Side-chain changes in a nanobody against a FeoA family protein

The target is a FeoA family protein from Intrasporangium calvum: MNLIGLTRRSQPDTQPPAGSDHPSAPTPGSDRSPTLARHPLGSTVVLATPRLGTAAIRRLGELGLRSGTEVVILHRTAGRGRVIATGTTRIALDRATLDAWPAEVAR

The starting nanobody, numbered sequentially and not by an antibody scheme, is: DVQLVESGGGLVQPGGSLRLSCAASESIFSGRIMAWYRQGPGEQRELVAVIFPGGNPNYADSVKGRFTISRDNAKNMVYLLMSNLRPEDTAVYYCNRSNREPWGQGTQVTVSS

A model of the two together, with the target as the first chain:
Amino acid sequence: MNLIGLTRRSQPDTQPPAGSDHPSAPTPGSDRSPTLARHPLGSTVVLATPRLGTAAIRRLGELGLRSGTEVVILHRTAGRGRVIATGTTRIALDRATLDAWPAEVAR
Amino acid sequence: DVQLVESGGGLVQPGGSLRLSCAASESIFSGRIMAWYRQGPGEQRELVAVIFPGGNPNYADSVKGRFTISRDNAKNMVYLLMSNLRPEDTAVYYCNRSNREPWGQGTQVTVSS
């Protein structure tokens, strides 16, 4: 079980306004759904927005991998990558991309 | 409450075939990706096959070409047709919606020469 969160500005954590009178610096980990690297193999998850540059996000979206897409984490590849599946395709992702990609457990 | 029931396992010779069935409650099944998992003795449960609500399947490499997953959405049923069975396919087989509680009791498949 690993998890924990998803937002920038998100919320079981106690982010007291009282201690910070400015917009906070981004809190590392404050948006903390576990990444695609951390969910168990065989899980179904819903992709959040990856922490990648705009061009990479666009290319992944053209492959059908957008925020809100439900995917299954099928198996590992060499180099600590994973294959994920949508309803239409299978895509191998390297470890760096997996580590940059929050996802929530599907309902 | 019994929400998942697997059946159809048994003892079979190598090269044989079995068809597994999974009856799921509507609350588990409806609109969901469903999958089969298996667990051999002393091993962790591993994904075998998945099927999306629209009927598109995906398979673990070890079973591709030998196993076929299917679903009947009107009956809330998932099936696994297993062909050309091998001793390494020996396991308890489970169906599940997302590798999550609740789990059924599973159905034992034993492939023995």

All structures and outcomes here are computed predictions, not measurements, and real binding may differ.

The first mutant combines I33K, Y59K and R100K, and it ranks far lower than the starting design, which remains the parent sequence. In the parent, binder Ile33 in CDR1 rests against target Thr44, Glu70 and Val72. Binder Arg100 in CDR3 meets target Val105 and hydrogen-bonds to the Ala106 backbone, while binder Tyr59 in CDR2 only grazes target Arg90. The mutant cannot be placed reliably on the target. Burying a charge at position 33 is a plausible cause, but the three changes cannot be separated.

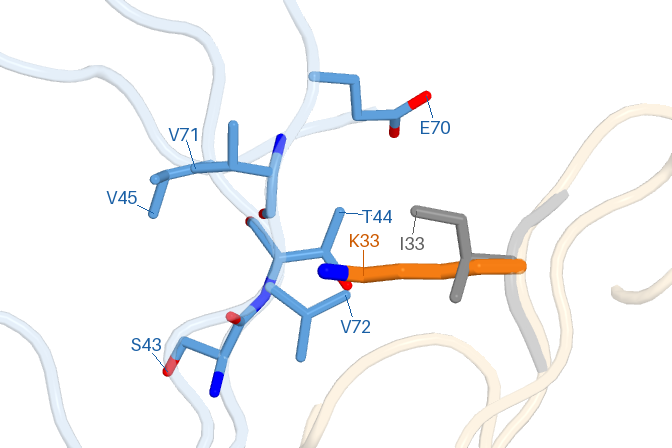
I33K is overlaid on the parent's pose near target Ser43, Thr44, Glu70 and Val72, with the old side chain gray, the new one orange and target residues blue. Throughout, dashed lines are the polar contacts of just the one model drawn; the text counts only contacts that most of the models share.

The pair I33L and S98I is predicted to be severely damaging. Leucine keeps position 33 hydrophobic but alters its shape, and isoleucine removes the CDR3 hydroxyl with which binder Ser98 bonds to the backbone of target Thr44. No dependable complex emerges, and either change could be responsible.

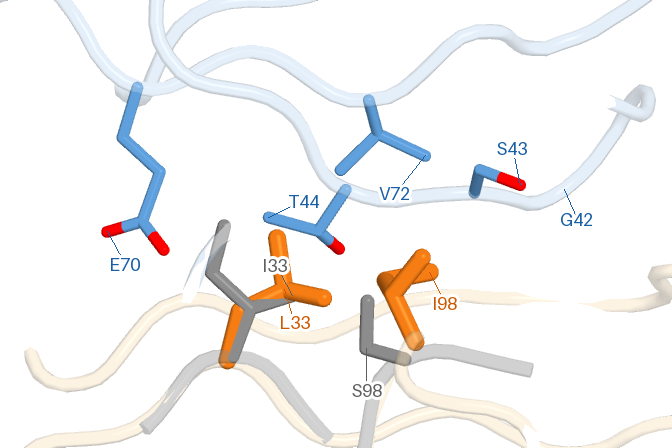
I33L and S98I are overlaid on the parent's pose beside target Gly42, Ser43, Thr44, Glu70 and Val72.

For G31K, the predicted effect is positive, and the change enters the parent sequence. Neither glycine nor lysine at this CDR1 position makes a lasting contact with the target. Elsewhere, binder Phe52 gains a contact with target Ala85. An indirect adjustment of the loops is possible, but the contacts offer no direct explanation.

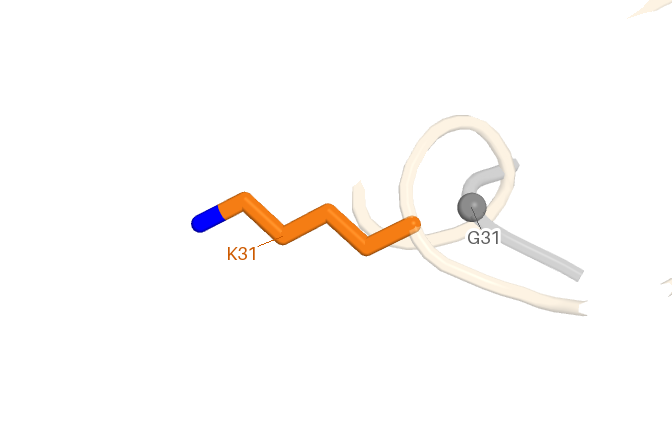
G31K is shown with no target residue near enough to draw.

With V50Y, the nanobody ranks far lower. Binder Val50 in CDR2 only brushes target Val72, yet with tyrosine there the model finds no convincing binding arrangement. A light contact need not mean spare room, and the large ring probably crowds the interface.

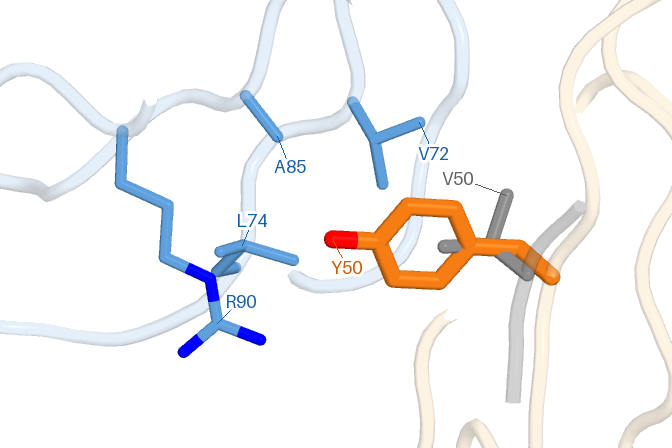
V50Y is shown with target Val72, Leu74, Ala85 and Arg90.

S98M has a strongly negative predicted effect. In the current parent, binder Ser98 lies just within reach of target Ser43, Thr44, Val105 and Ala106. Methionine leaves the nanobody's placement uncertain, suggesting that a long, nonpolar side chain cannot stand in for a small, polar one here.

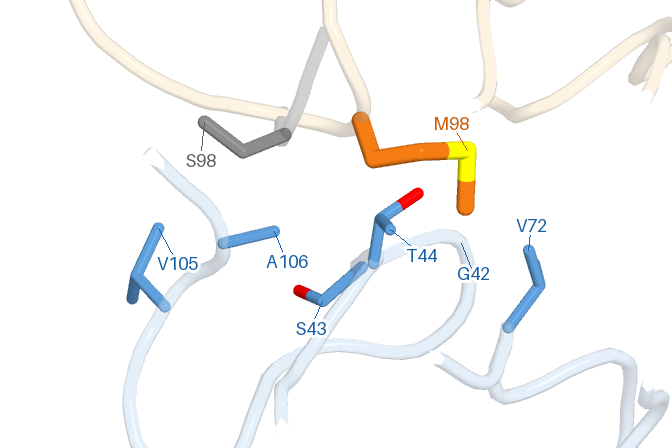
S98M is overlaid on the parent's pose among target Ser43, Thr44, Val105 and Ala106.

The R97I mutant ranks lower than the parent sequence. This CDR3 residue hydrogen-bonds to target Thr44 through its backbone, and the bond survives the change, so the contacts do not account for the loss. Arginine may help to support the loop in a way that the β-branched isoleucine does not.

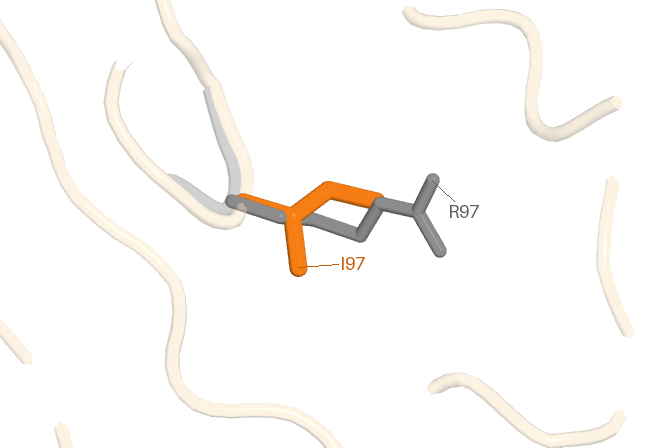
R97I is shown with the parent overlaid on the mutant's pose and no target residue in range.

Together, F52T and R97K are predicted to be highly damaging. The ring of binder Phe52 in CDR2 spans target Val72, Ala85, Thr86 and Gly87, whereas threonine reaches only Gly87. Binder Lys97 keeps the backbone bond to target Thr44. The nanobody shifts, its Arg32 gaining a salt bridge to target Glu70 and its Asn56 losing a hydrogen bond to the Gly87 backbone. Loss of the broad aromatic surface is a likely cause, although R97K may contribute.

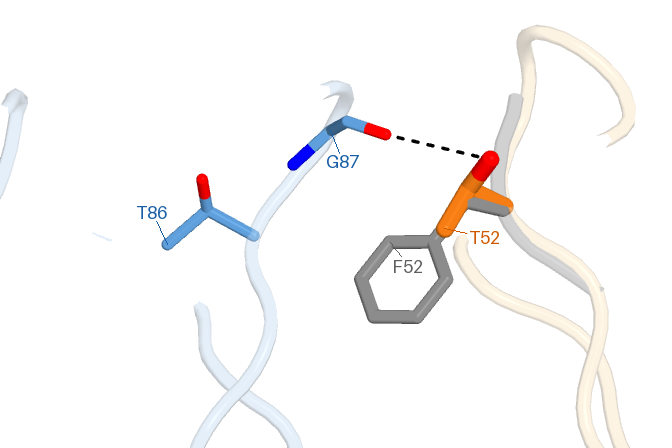
F52T is shown by target Thr86 and Gly87, with the parent overlaid on the mutant's pose.

A mutant carrying F52Q and Y59W ranks far lower. Glutamine puts a flexible, polar group where the Phe52 ring covered the target, and tryptophan adds bulk at a position that hardly reaches target Arg90. The complex is too uncertain for new contacts to be assigned. The result fits a need for the ring at position 52 without isolating it.

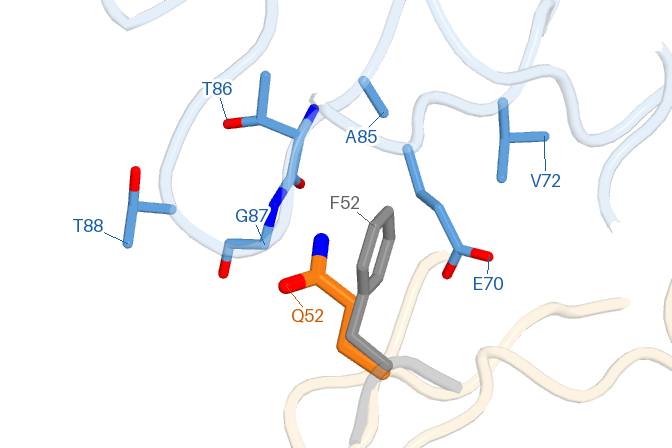
F52Q is overlaid on the parent's pose near target Val72, Ala85, Thr86 and Gly87.

Y59E is predicted to be tolerated, ranking about level with the parent sequence, which keeps its tyrosine. Glutamate, like tyrosine, only skims target Arg90. An opposite charge nearby might seem attractive, but no salt bridge forms in the model.

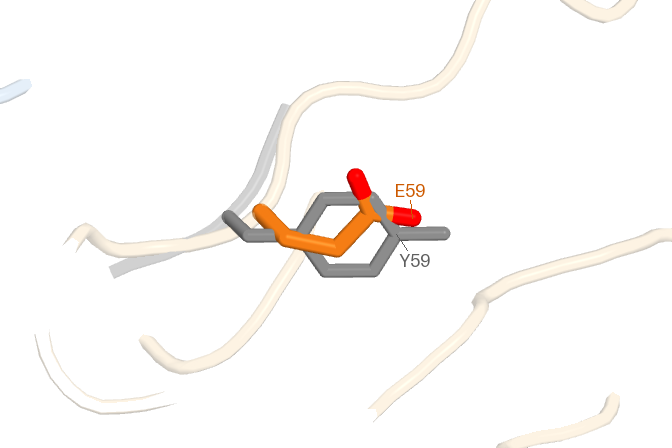
Y59E is shown with no target residue close enough to include.

The predicted effect of R100E with E101S is positive, and both CDR3 changes are carried forward. Binder Glu100 lies against target Val105 as arginine did, and position 101 has no persistent target contact before or after. The gains appear elsewhere: binder Arg32 forms a salt bridge with target Glu70, binder Ser98 settles against target Thr44, and the backbones of binder Asn99 and target Gly42 become hydrogen-bonded. Rearranging the loop's charges may seat it better, though neither change can be credited alone.

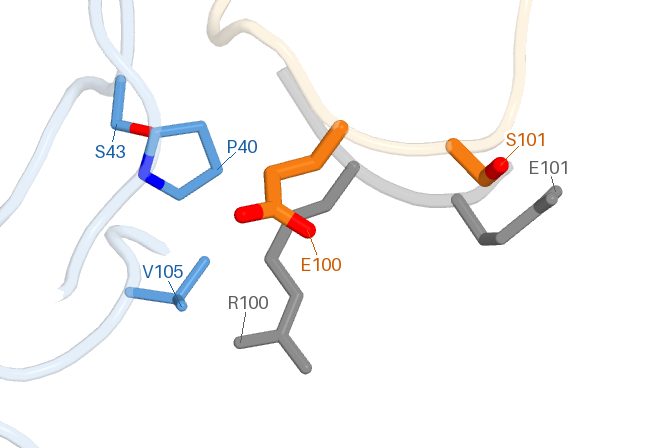
R100E and E101S are shown with target Pro40, Ser43 and Val105.

V50I ranks lower than this new parent. Valine lightly touches target Val72 and Leu74, and isoleucine presses more fully against Val72. However, binder Leu47 loses its contact with target Leu74, and binder Asn58 loses both its packing and its hydrogen bond with target Arg90. As with tyrosine, the trouble seems to be size: even one extra carbon may lift neighbouring residues off the target.

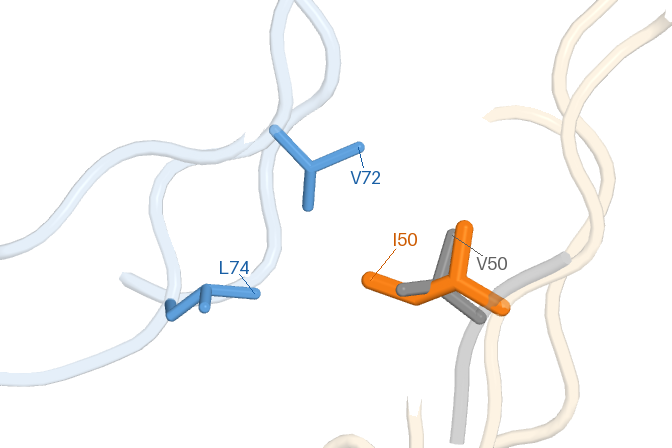
V50I is shown beside target Val72 and Leu74.

For N58L, the predicted effect is negative. Binder Asn58 in CDR2 lies against target Leu74 and Arg90 and hydrogen-bonds to the arginine, whereas leucine keeps only Leu74. Binder Val50 gains packing with target Val72, but binder Leu47 and Asn56 lose theirs with target Leu74 and Gly87 respectively, and the backbone bond from binder Asn99 to target Gly42 disappears. Hydrophobicity alone apparently does not make up for letting go of Arg90.

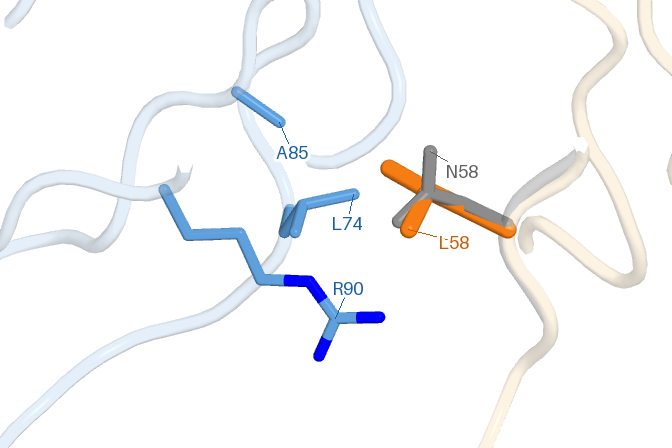
N58L is shown near target Leu74, Ala85 and Arg90, with the parent overlaid on the mutant's pose.

The change N99R is predicted to be damaging. Binder Asn99 hydrogen-bonds to the backbone of target Leu41 and sits against Gly42, pairing with it backbone to backbone. Arginine trades all this for a contact with target Pro40, while binder Ile33 and Ser98 no longer nestle against target Thr44. The long, charged side chain appears to spoil a close fit to this target loop.

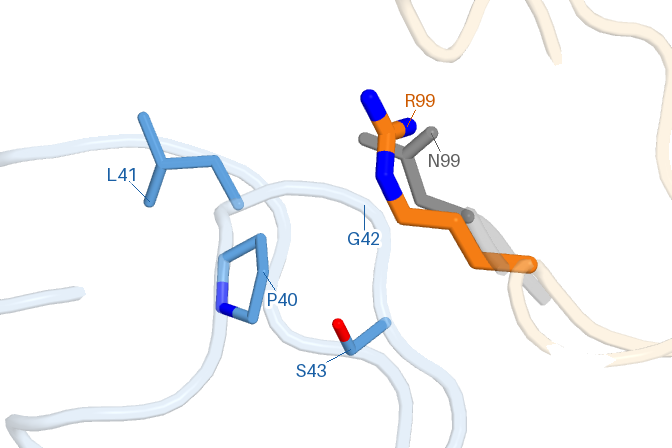
N99R is shown with target Pro40, Leu41, Gly42 and Ser43.

Combining I33F, N56D and S98G gives a mutant that ranks far lower. Phenylalanine enlarges the side chain facing target Thr44, Glu70 and Val72. Aspartate brings a negative charge to CDR2 where asparagine bonded to the backbone of target Gly87, and glycine removes the hydroxyl that bonded to the Thr44 backbone. Any of these could explain why no well-defined complex is predicted.

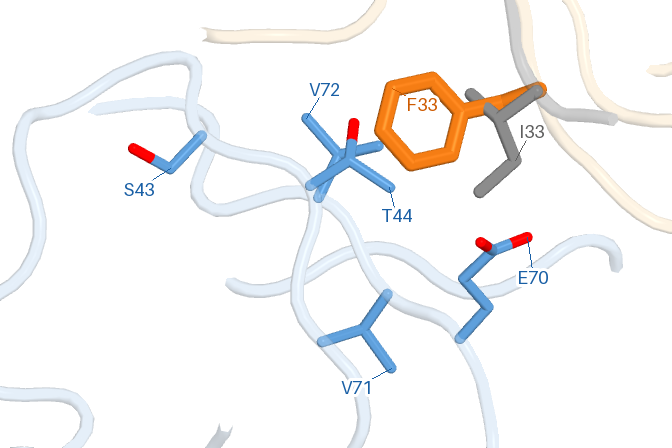
I33F is overlaid on the parent's pose near target Thr44, Glu70, Val71 and Val72.

S98L is predicted to be severely damaging. In the parent, binder Ser98 both rests on target Thr44 and hydrogen-bonds to its backbone. The leucine side chain cannot make that bond and needs more room, and the model no longer settles on a placement for the nanobody. Taken with the methionine result, this suggests a tight, polar site suited to a small hydroxyl-bearing residue.

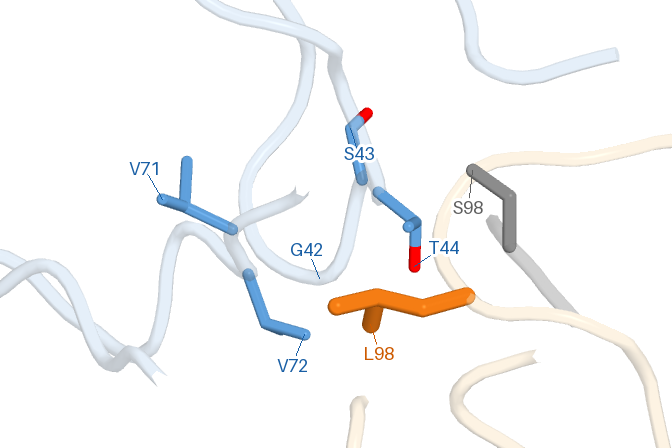
S98L is overlaid on the parent's pose beside target Gly42, Ser43, Thr44 and Val72.

The triple change I28F, N58F and N99Y is predicted to be advantageous, and this mutant becomes the parent sequence. Position 28 in CDR1 has no stable target contact with either residue. Binder Phe58 gives up the hydrogen bond to target Arg90 but, unlike leucine, still lies against both Leu74 and Arg90, and it also reaches His75. Binder Tyr99 loses the bond to target Leu41, keeps the backbone pairing with Gly42 and spreads across Pro40, Gly42 and Ser43.

In the same mutant, binder Val50 closes on target Val72, and binder Glu100 gains packing and a hydrogen bond with target His39. Binder Asn56 loses its packing with target Gly87, and binder Lys64 no longer sits near the like charge of target Arg90. The flat rings at 58 and 99 may repay the lost hydrogen bonds by covering more surface, but the share of each change is unknown.

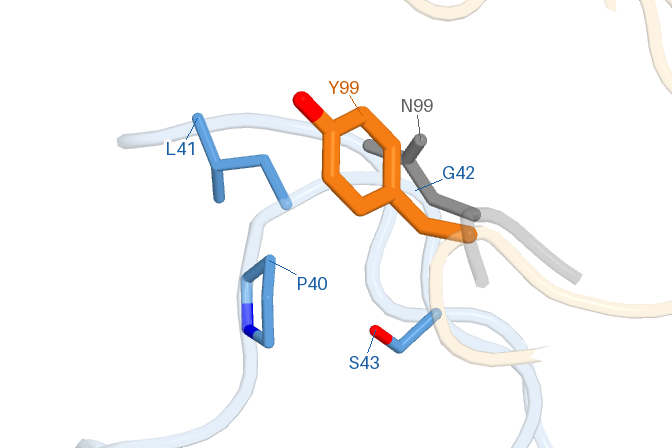
N99Y is shown with target Pro40, Leu41, Gly42 and Ser43.

With Y99D, the nanobody ranks far lower than this parent. Aspartate removes the ring that lies over target Pro40, Gly42 and Ser43, and no trustworthy complex is predicted. Lost surface may be part of the cause. Since arginine also fares poorly here, a charge of either sign may be costly so close to the target's backbone.

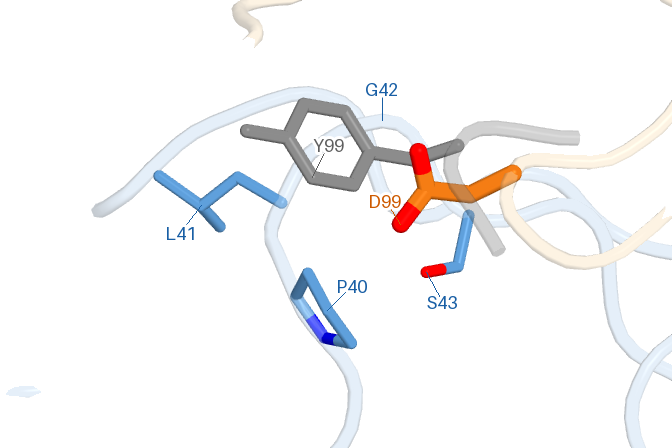
Y99D is shown beside target Pro40, Leu41, Gly42 and Ser43.

The best design overall carries I28F, G31K, N58F, N99Y, R100E and E101S. It ranks far higher than the starting nanobody, and its interface is predicted with confidence. Its sequence is: DVQLVESGGGLVQPGGSLRLSCAASESFFSKRIMAWYRQGPGEQRELVAVIFPGGNPFYADSVKGRFTISRDNAKNMVYLLMSNLRPEDTAVYYCNRSYESPWGQGTQVTVSS

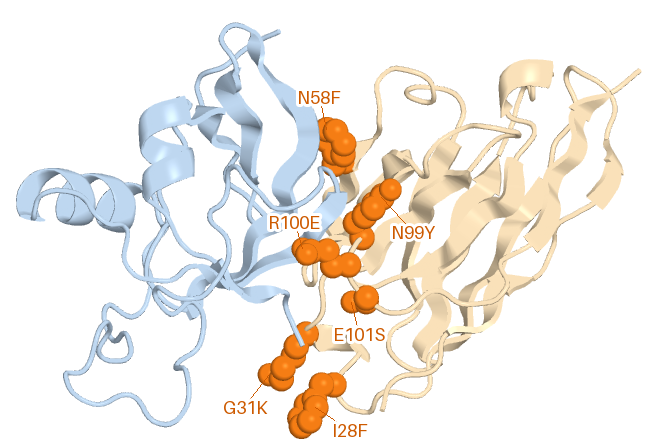
The whole final complex is shown with the target pale blue, the binder pale orange and the side chains that differ from the start as orange spheres.

Against this target, the predictions favor aromatic rings around a closely fitted group of smaller side chains. Binder Phe52 covers target Val72 and the stretch from Ala85 to Gly87, binder Phe58 spans target Leu74, His75 and Arg90, and binder Tyr99 lies over the target loop around Gly42. The evidence for each ring comes partly or wholly from combined changes. Among the smaller residues, the predictions favor valine at 50, against target Val72, and serine at 98, bonded to the backbone of target Thr44. Binder Ile33 also seems worth keeping, although it is never changed alone.

Polar contacts complete the modelled interface. Binder Arg32 forms a salt bridge with target Glu70, binder Arg97 hydrogen-bonds to target Thr44 and Arg107, and binder Glu100 to target His39 and Ser43. In the binder's framework, Tyr37 bonds to the backbone of target Gly42 and Leu47 rests on target Gly42 and Leu74, though neither is varied. The predictions argue against extra bulk at binder positions 50 and 98, a charge at 99, isoleucine at 97, a residue at 58 that loses touch with target Arg90 and, less certainly, a polar replacement for the ring at 52.